Single-residue edits to a minibinder against Immunity protein 7

The target is bacterial Immunity protein 7, or possibly one domain of it.

Target sequence: MHTPSARSVPESLDPGNPVREAVLQAAVARLDEYFGDRVQVAVEQLNRVGDWVFLHGRMHGAEGGRPYYAGTIYETRRHDGVMSDVYAVLLKKSEAGRPDDARSWRLSDYAIGPTDVTWLEWPDRHQAPPAVFGF

Starting binder sequence: MSEREKLLEALKKLLKQLREFLRRIEEALEELPETPASRFLRKKYREFKKKRAKRTEEGLKGGPPERILAYMKAEVKRAKSFAKDMIKDIRKEQ

This is the structural model for those sequences.
Amino acid sequence: MHTPSARSVPESLDPGNPVREAVLQAAVARLDEYFGDRVQVAVEQLNRVGDWVFLHGRMHGAEGGRPYYAGTIYETRRHDGVMSDVYAVLLKKSEAGRPDDARSWRLSDYAIGPTDVTWLEWPDRHQAPPAVFGF
Amino acid sequence: MSEREKLLEALKKLLKQLREFLRRIEEALEELPETPASRFLRKKYREFKKKRAKRTEEGLKGGPPERILAYMKAEVKRAKSFAKDMIKDIRKEQ
Repeated sequence: MHTPSARSVPESLDPGNPVREAVLQAAVARLDEYFGDRVQVAVEQLNRVGDWVFLHGRMHGAEGGRPYYAGTIYETRRHDGVMSDVYAVLLKKSEAGRPDDARSWRLSDYAIGPTDVTWLEWPDRHQAPPAVFGF
Repeated sequence: MSEREKLLEALKKLLKQLREFLRRIEEALEELPETPASRFLRKKYREFKKKRAKRTEEGLKGGPPERILAYMKAEVKRAKSFAKDMIKDIRKEQ
């Protein structure tokens, strides 16, 4: 009989989890700086290990109106199709911060429209647990 | 070191090498004089970037980690082959 592994597994932050709302608010704040409220993110992964959260998602426009990238520094690249719709973010919670408070989460790294897996380097770059990325 | 860890380390190295090759291609294309040949090479590189962006969107679309790793292996191989051919062609025009 084999004893089940006690190995740490990333927590998926599903709808209904109050931490999810806080980390998504923190994660999309950087996008709002570029795109305002015209951009939305369809979540592909939102995982937590300890004080670390990794978001992988896809950017798309809000209902109606102009494409989210119109009038921004990304307009030509996205229109020309040489930038992906991918958004990736690494967040770190402050030691004293509450996990359900968006202000507790610092944006440690992000990638807007990458054409490779840029977060492959993030564990080493940030001393972040590989597991939060699915590695 | 597990087999998974070895694969991830190899992919990190290959991806860094690929990024460097692509950076050098972009710099070299920028320096070429405007000729029919250099316009063709710039167009070829632009089409590669479009295909790569689309493959990234499709390759990262929800799936198990094994699918993402398979996508990364295939993409690095494809892009490296393109980069080698591109560098060769650019040198003919320098």

All structures and effects on binding described here are computed, and none has been checked by experiment.

The first mutant changes K to R at position 12, in helix 1, and is predicted to diminish binding. Binder K12 rests against target L120 and forms a salt bridge with target D124. R12 keeps both, adds a hydrogen bond to the L120 backbone and reaches target P123 and F135. Binder R4, L15 and K49 each lose a contact, however, so the larger side chain may disturb the fit elsewhere. The starting design remains the current lead.

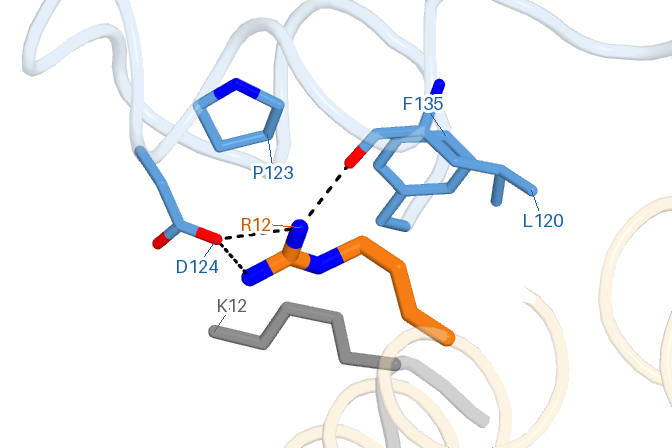
K (gray) to R (orange) at position 12, with target L120, P123, D124 and F135 in blue and the old binder overlaid on the new pose. In every panel, a dashed line is a polar contact in that particular model; the discussion ignores those that don't recur across predictions.

R to M at position 19, also in helix 1, gives a large predicted loss. Binder R19 forms salt bridges with target D116 and E121, which uncharged methionine cannot replace. The mutant cannot be placed reliably on the target, suggesting that this charge pairing helps anchor the binder.

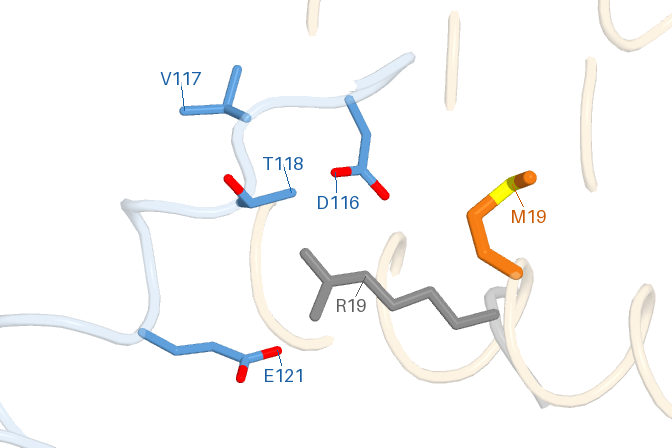
R to M at position 19, overlaid on the earlier pose, with target D116, V117, T118 and E121.

In helix 2, R to E at position 52 is computed to be unfavorable. Binder R52 lies against target T115, hydrogen-bonds to its backbone and pairs with target D116. E52 makes no lasting contact, probably because glutamate cannot donate that hydrogen bond and is repelled by the aspartate.

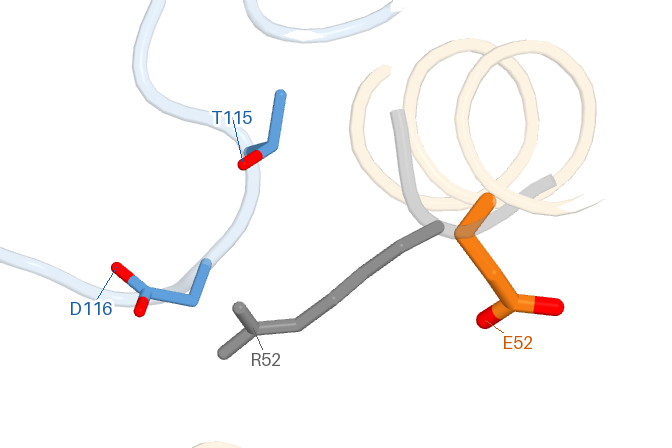
R to E at position 52, with target T115 and D116.

With L to F at position 15, in helix 1, the design is less likely to bind, by the model. Both side chains touch target D116, while farther away binder A53 loses target M83 and binder K50 gains target D80 and G81. These contacts do not clearly explain the result.

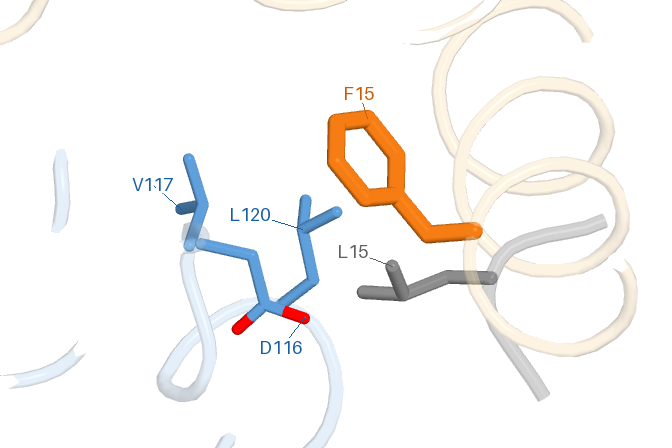
L to F at position 15, with target D116, V117 and L120.

R to P at position 52 is predicted to diminish binding sharply. No dependable bound arrangement emerges. Proline removes the side chain that engages target T115 and D116, and it also lacks the backbone NH needed within a helix. Distortion of helix 2 may be why it fares worse than glutamate.

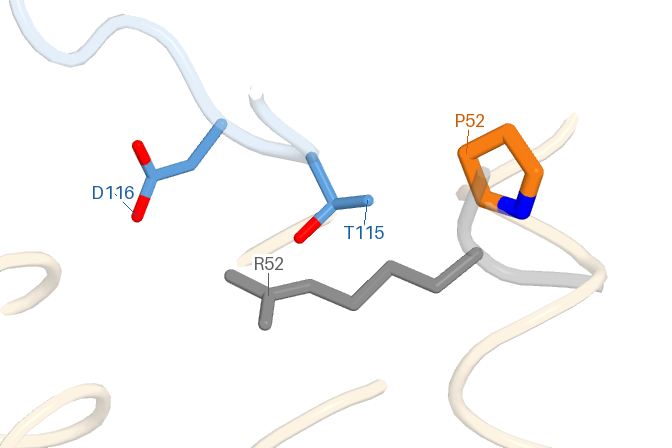
R to P at position 52, overlaid on the earlier pose, with target T115 and D116.

L to I at position 11, in helix 1, leaves predicted binding about unchanged. Binder L11 only grazes target L120, whereas I11 sits firmly against it. Loss of the salt bridges from binder K12 and R52 may offset this closer hydrophobic contact, and the edit is not kept.

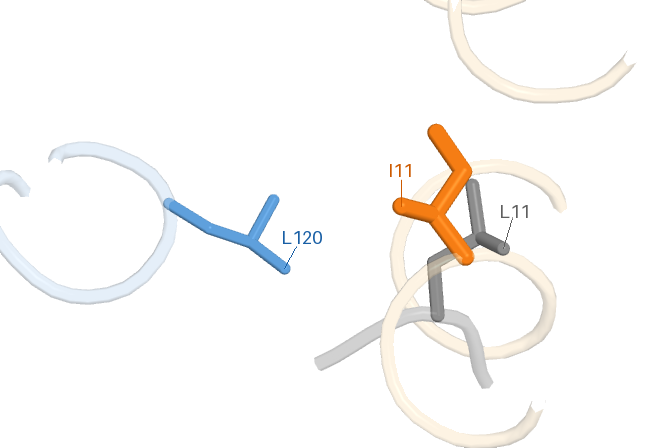
L to I at position 11, with target L120.

For K to E at position 50, in helix 2, the predicted effect is negative. Binder K50 brushes target D80, G81 and V82, and E50 stays in faint contact with only D80 and G81. An acid near target D80 plausibly pushes this stretch away, consistent with binder A53 losing target V82 and M83.

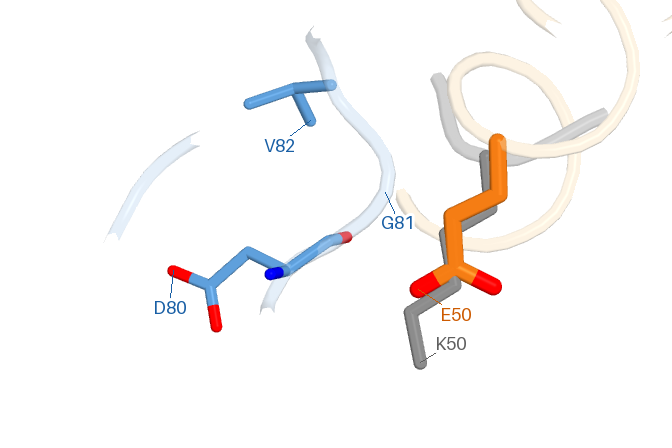
K to E at position 50, with target D80, G81 and V82.

In helix 3, M to R at position 72 is computed to be strongly unfavorable. Binder M72 covers target V117 and L120, but R72 retains only V117. The likely cost is a charge pressed onto a hydrophobic patch with no partner to balance it.

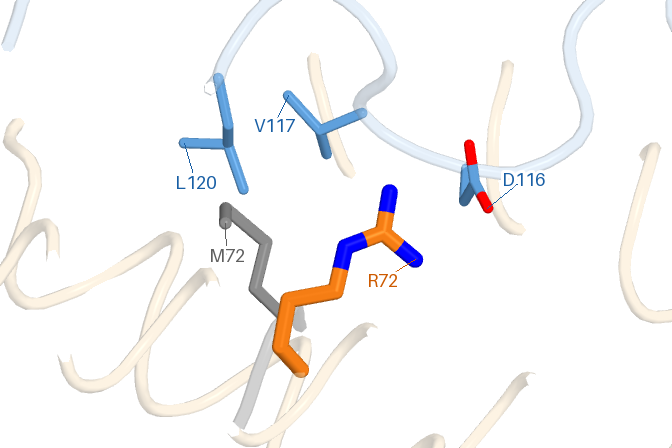
M to R at position 72, with target D116, V117 and L120.

M to W at position 72 is roughly neutral for predicted binding, so the current lead stands. Binder W72 keeps target V117 and trades target L120 for D116, while binder L11 picks up L120. Arginine and tryptophan both give up the same contact, so charge, more than bulk, seems to be what this site rejects.

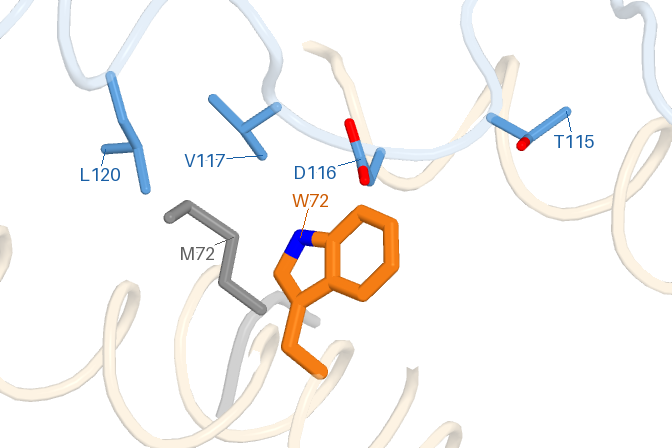
M to W at position 72, with target T115, D116, V117 and L120.

R to Y at position 19 brings a predicted loss. The salt bridges to target D116 and E121 disappear, and binder Y19 finds no stable partner. New contacts along helix 1, including binder L8 with target L120, apparently do not make up for the missing charge.

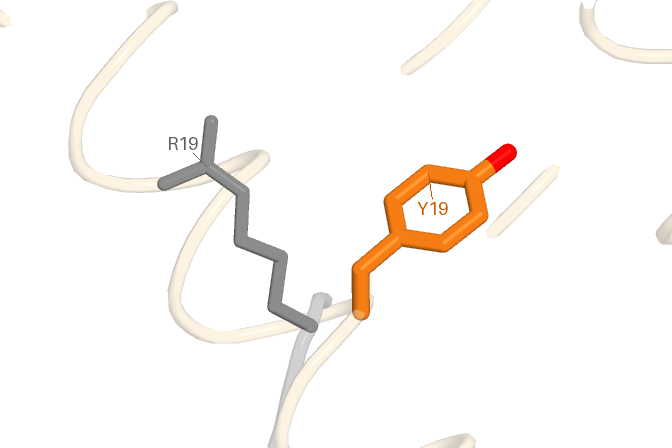
R to Y at position 19, with the old binder overlaid on the new pose and no target residue near enough to draw.

By the model, R to N at position 19 makes the design less likely to bind. The short, neutral side chain holds neither target D116 nor E121, and the binder shifts on the target. Hydrophobic, aromatic and polar replacements all fall short, which points to a need for arginine's charge and reach.

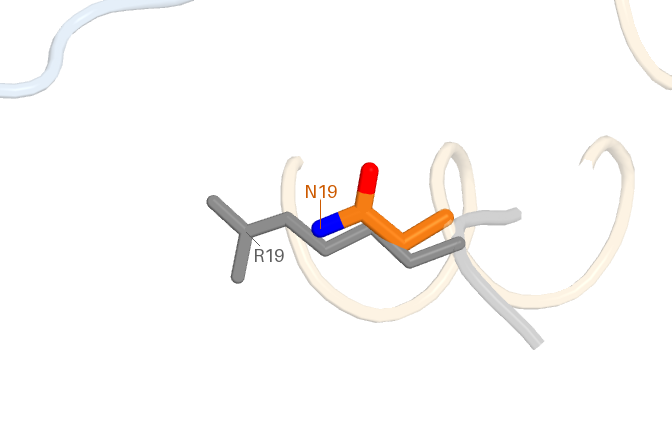
R to N at position 19, with the old binder overlaid on the new pose and no target residue in drawing range.

L to V at position 11 has no appreciable predicted effect and is not carried forward. Like isoleucine, valine firms up the light contact with target L120. The price may again be salt bridges, here from binder R19 to target E121 and from binder R52 to target D116.

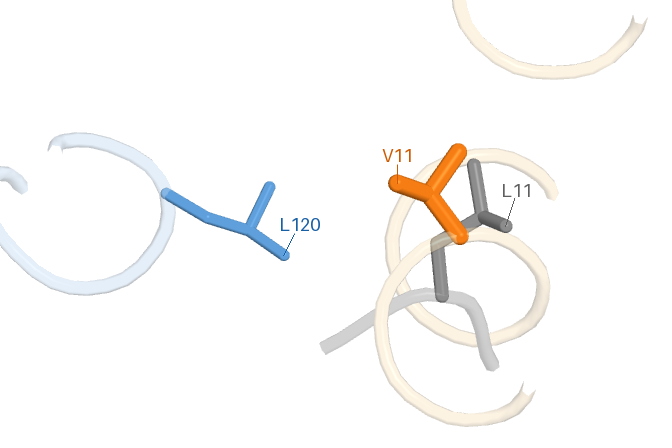
L to V at position 11, with target L120.

A to S at position 53, in helix 2, is predicted to diminish binding. Binder A53 nestles against target V82 and M83, and S53 exchanges that packing for hydrogen bonds to the backbone of target M83 and S84. These bonds may not repay the cost of stripping water from the hydroxyl.

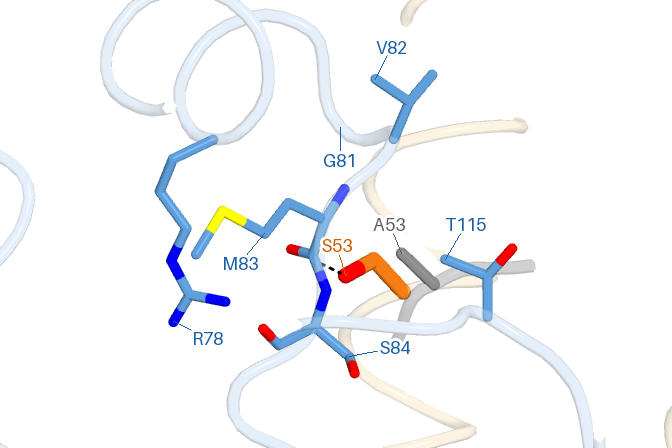
A to S at position 53, with target residues including V82, M83 and S84.

L to Y at position 60, at the end of helix 2, is predicted to boost binding. Both side chains lie against target W119. Binder R52 gains a further hydrogen bond to target T115, while the backbone of binder G62 loses one to target E44. The helix may be better seated, although the contacts do not establish a cause. This mutant becomes the current lead.

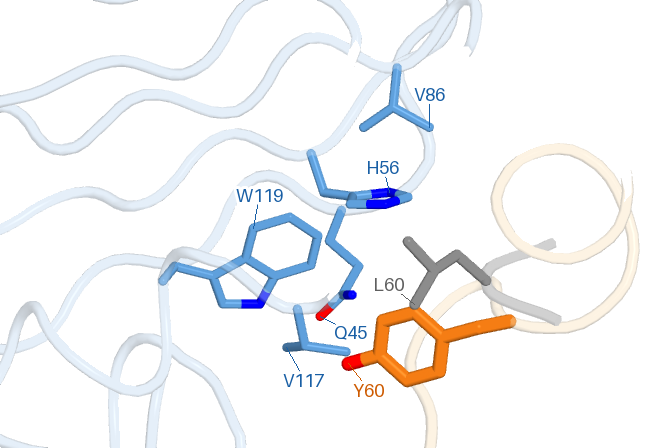
L to Y at position 60, with target residues including H56, V86 and W119.

Against this new current lead, Y to R at position 71, in helix 3, is computed to be unfavorable. Binder Y71 skims target V117, and R71 has no persistent contact. So small a change at the interface explains little, though the ring might also support the binder's own fold.

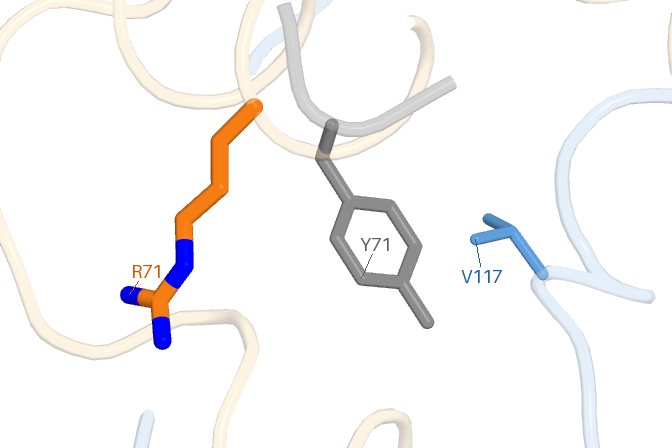
Y to R at position 71, with target V117.

The predicted effect of A to Y at position 53 is strongly negative. In the current lead, binder A53 fits against target V82 and S84, whereas Y53 meets target R78, M83 and S84. The ring probably crowds a spot where the two proteins approach closely. Together with the serine result, this suggests a site suited to a small nonpolar side chain.

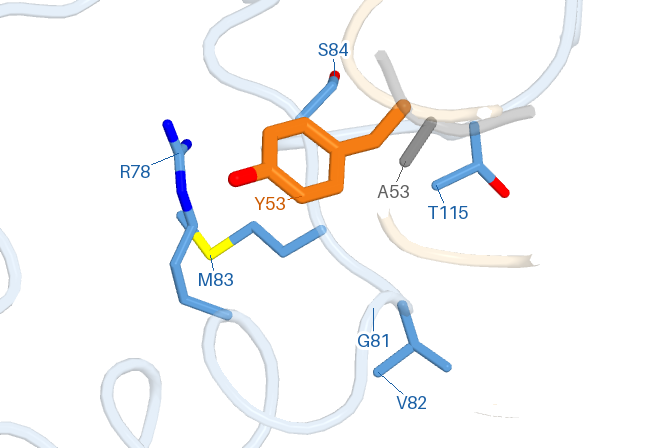
A to Y at position 53, with target residues including R78, V82, M83 and S84.

P to Q at position 65, early in helix 3, produces a large predicted loss. Binder P65 scarcely reaches target G134, and Q65 contacts it more fully, so lost contacts are not the explanation. Proline's rigidity may help set the start of the helix.

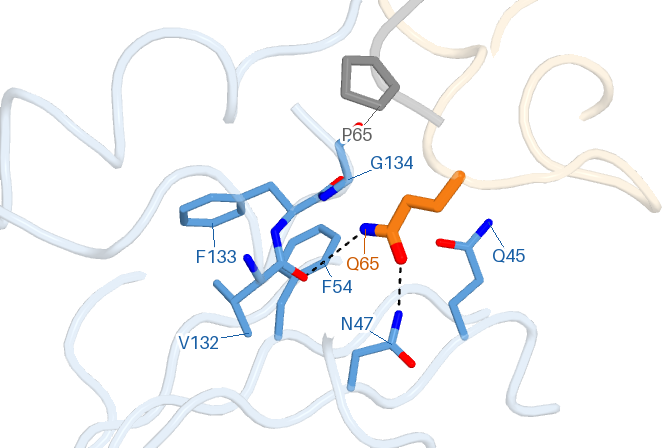
P to Q at position 65, with target residues including F54, F133 and G134 and the old binder overlaid on the new pose.

Y to V at position 60 yields a predicted gain and is kept in the current lead. Binder V60 preserves the contact with target W119 and adds target H56. Elsewhere, binder R19 gains a hydrogen bond to target T118, and binder K49 and K50 meet target G81 and H79, although binder E57 loses a backbone hydrogen bond to target R58. Compact valine may let the helix settle closer, but tyrosine also improves on leucine, so size alone cannot be the rule.

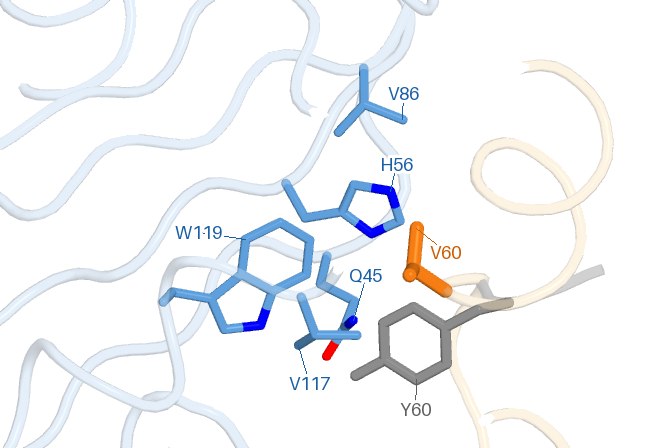
Y to V at position 60, with target residues including H56, V86 and W119.

This mutant is the best design overall. It differs from the start only by L to V at position 60, yet by the model it is far more likely to bind, and its interface is predicted with confidence.

Final binder sequence: MSEREKLLEALKKLLKQLREFLRRIEEALEELPETPASRFLRKKYREFKKKRAKRTEEGVKGGPPERILAYMKAEVKRAKSFAKDMIKDIRKEQ

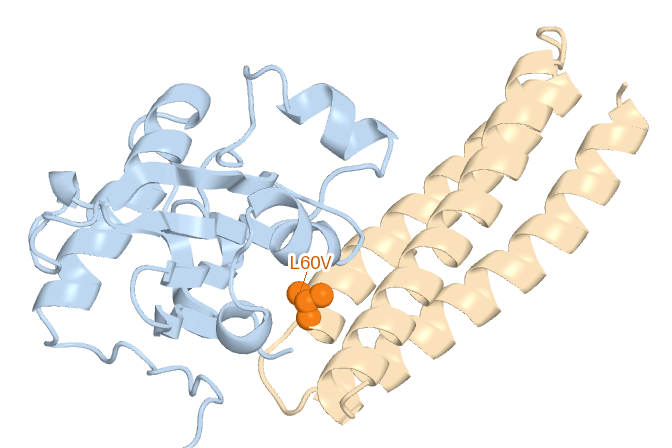
The final complex, with the target in pale blue, the binder in pale orange and the changed side chain, binder V60, as orange spheres.

The predictions favor a binder that meets the target's acidic surface with long, basic side chains. The clearest case is binder R19, which pairs with target D116 and E121, while binder K12 pairs with target D124 and is preferred over arginine. Binder R52 also matters, probably through its hold on target T115, since the final design lacks its salt bridge. Among nonpolar sites, the predictions favor valine at position 60 against target H56 and W119, alanine at position 53 beside target S84, and methionine or tryptophan at position 72 over target V117. Position 11, next to target L120, accepts leucine, isoleucine or valine.

On the binder, the predictions disfavor neutral residues at position 19, acids at 50 and 52, proline at 52, a hydroxyl or bulky ring at 53, phenylalanine at 15, arginine at 71 or 72, and glutamine in place of P65. Added contacts alone do not ensure a predicted gain, so each edit is best judged by what it does to the whole interface.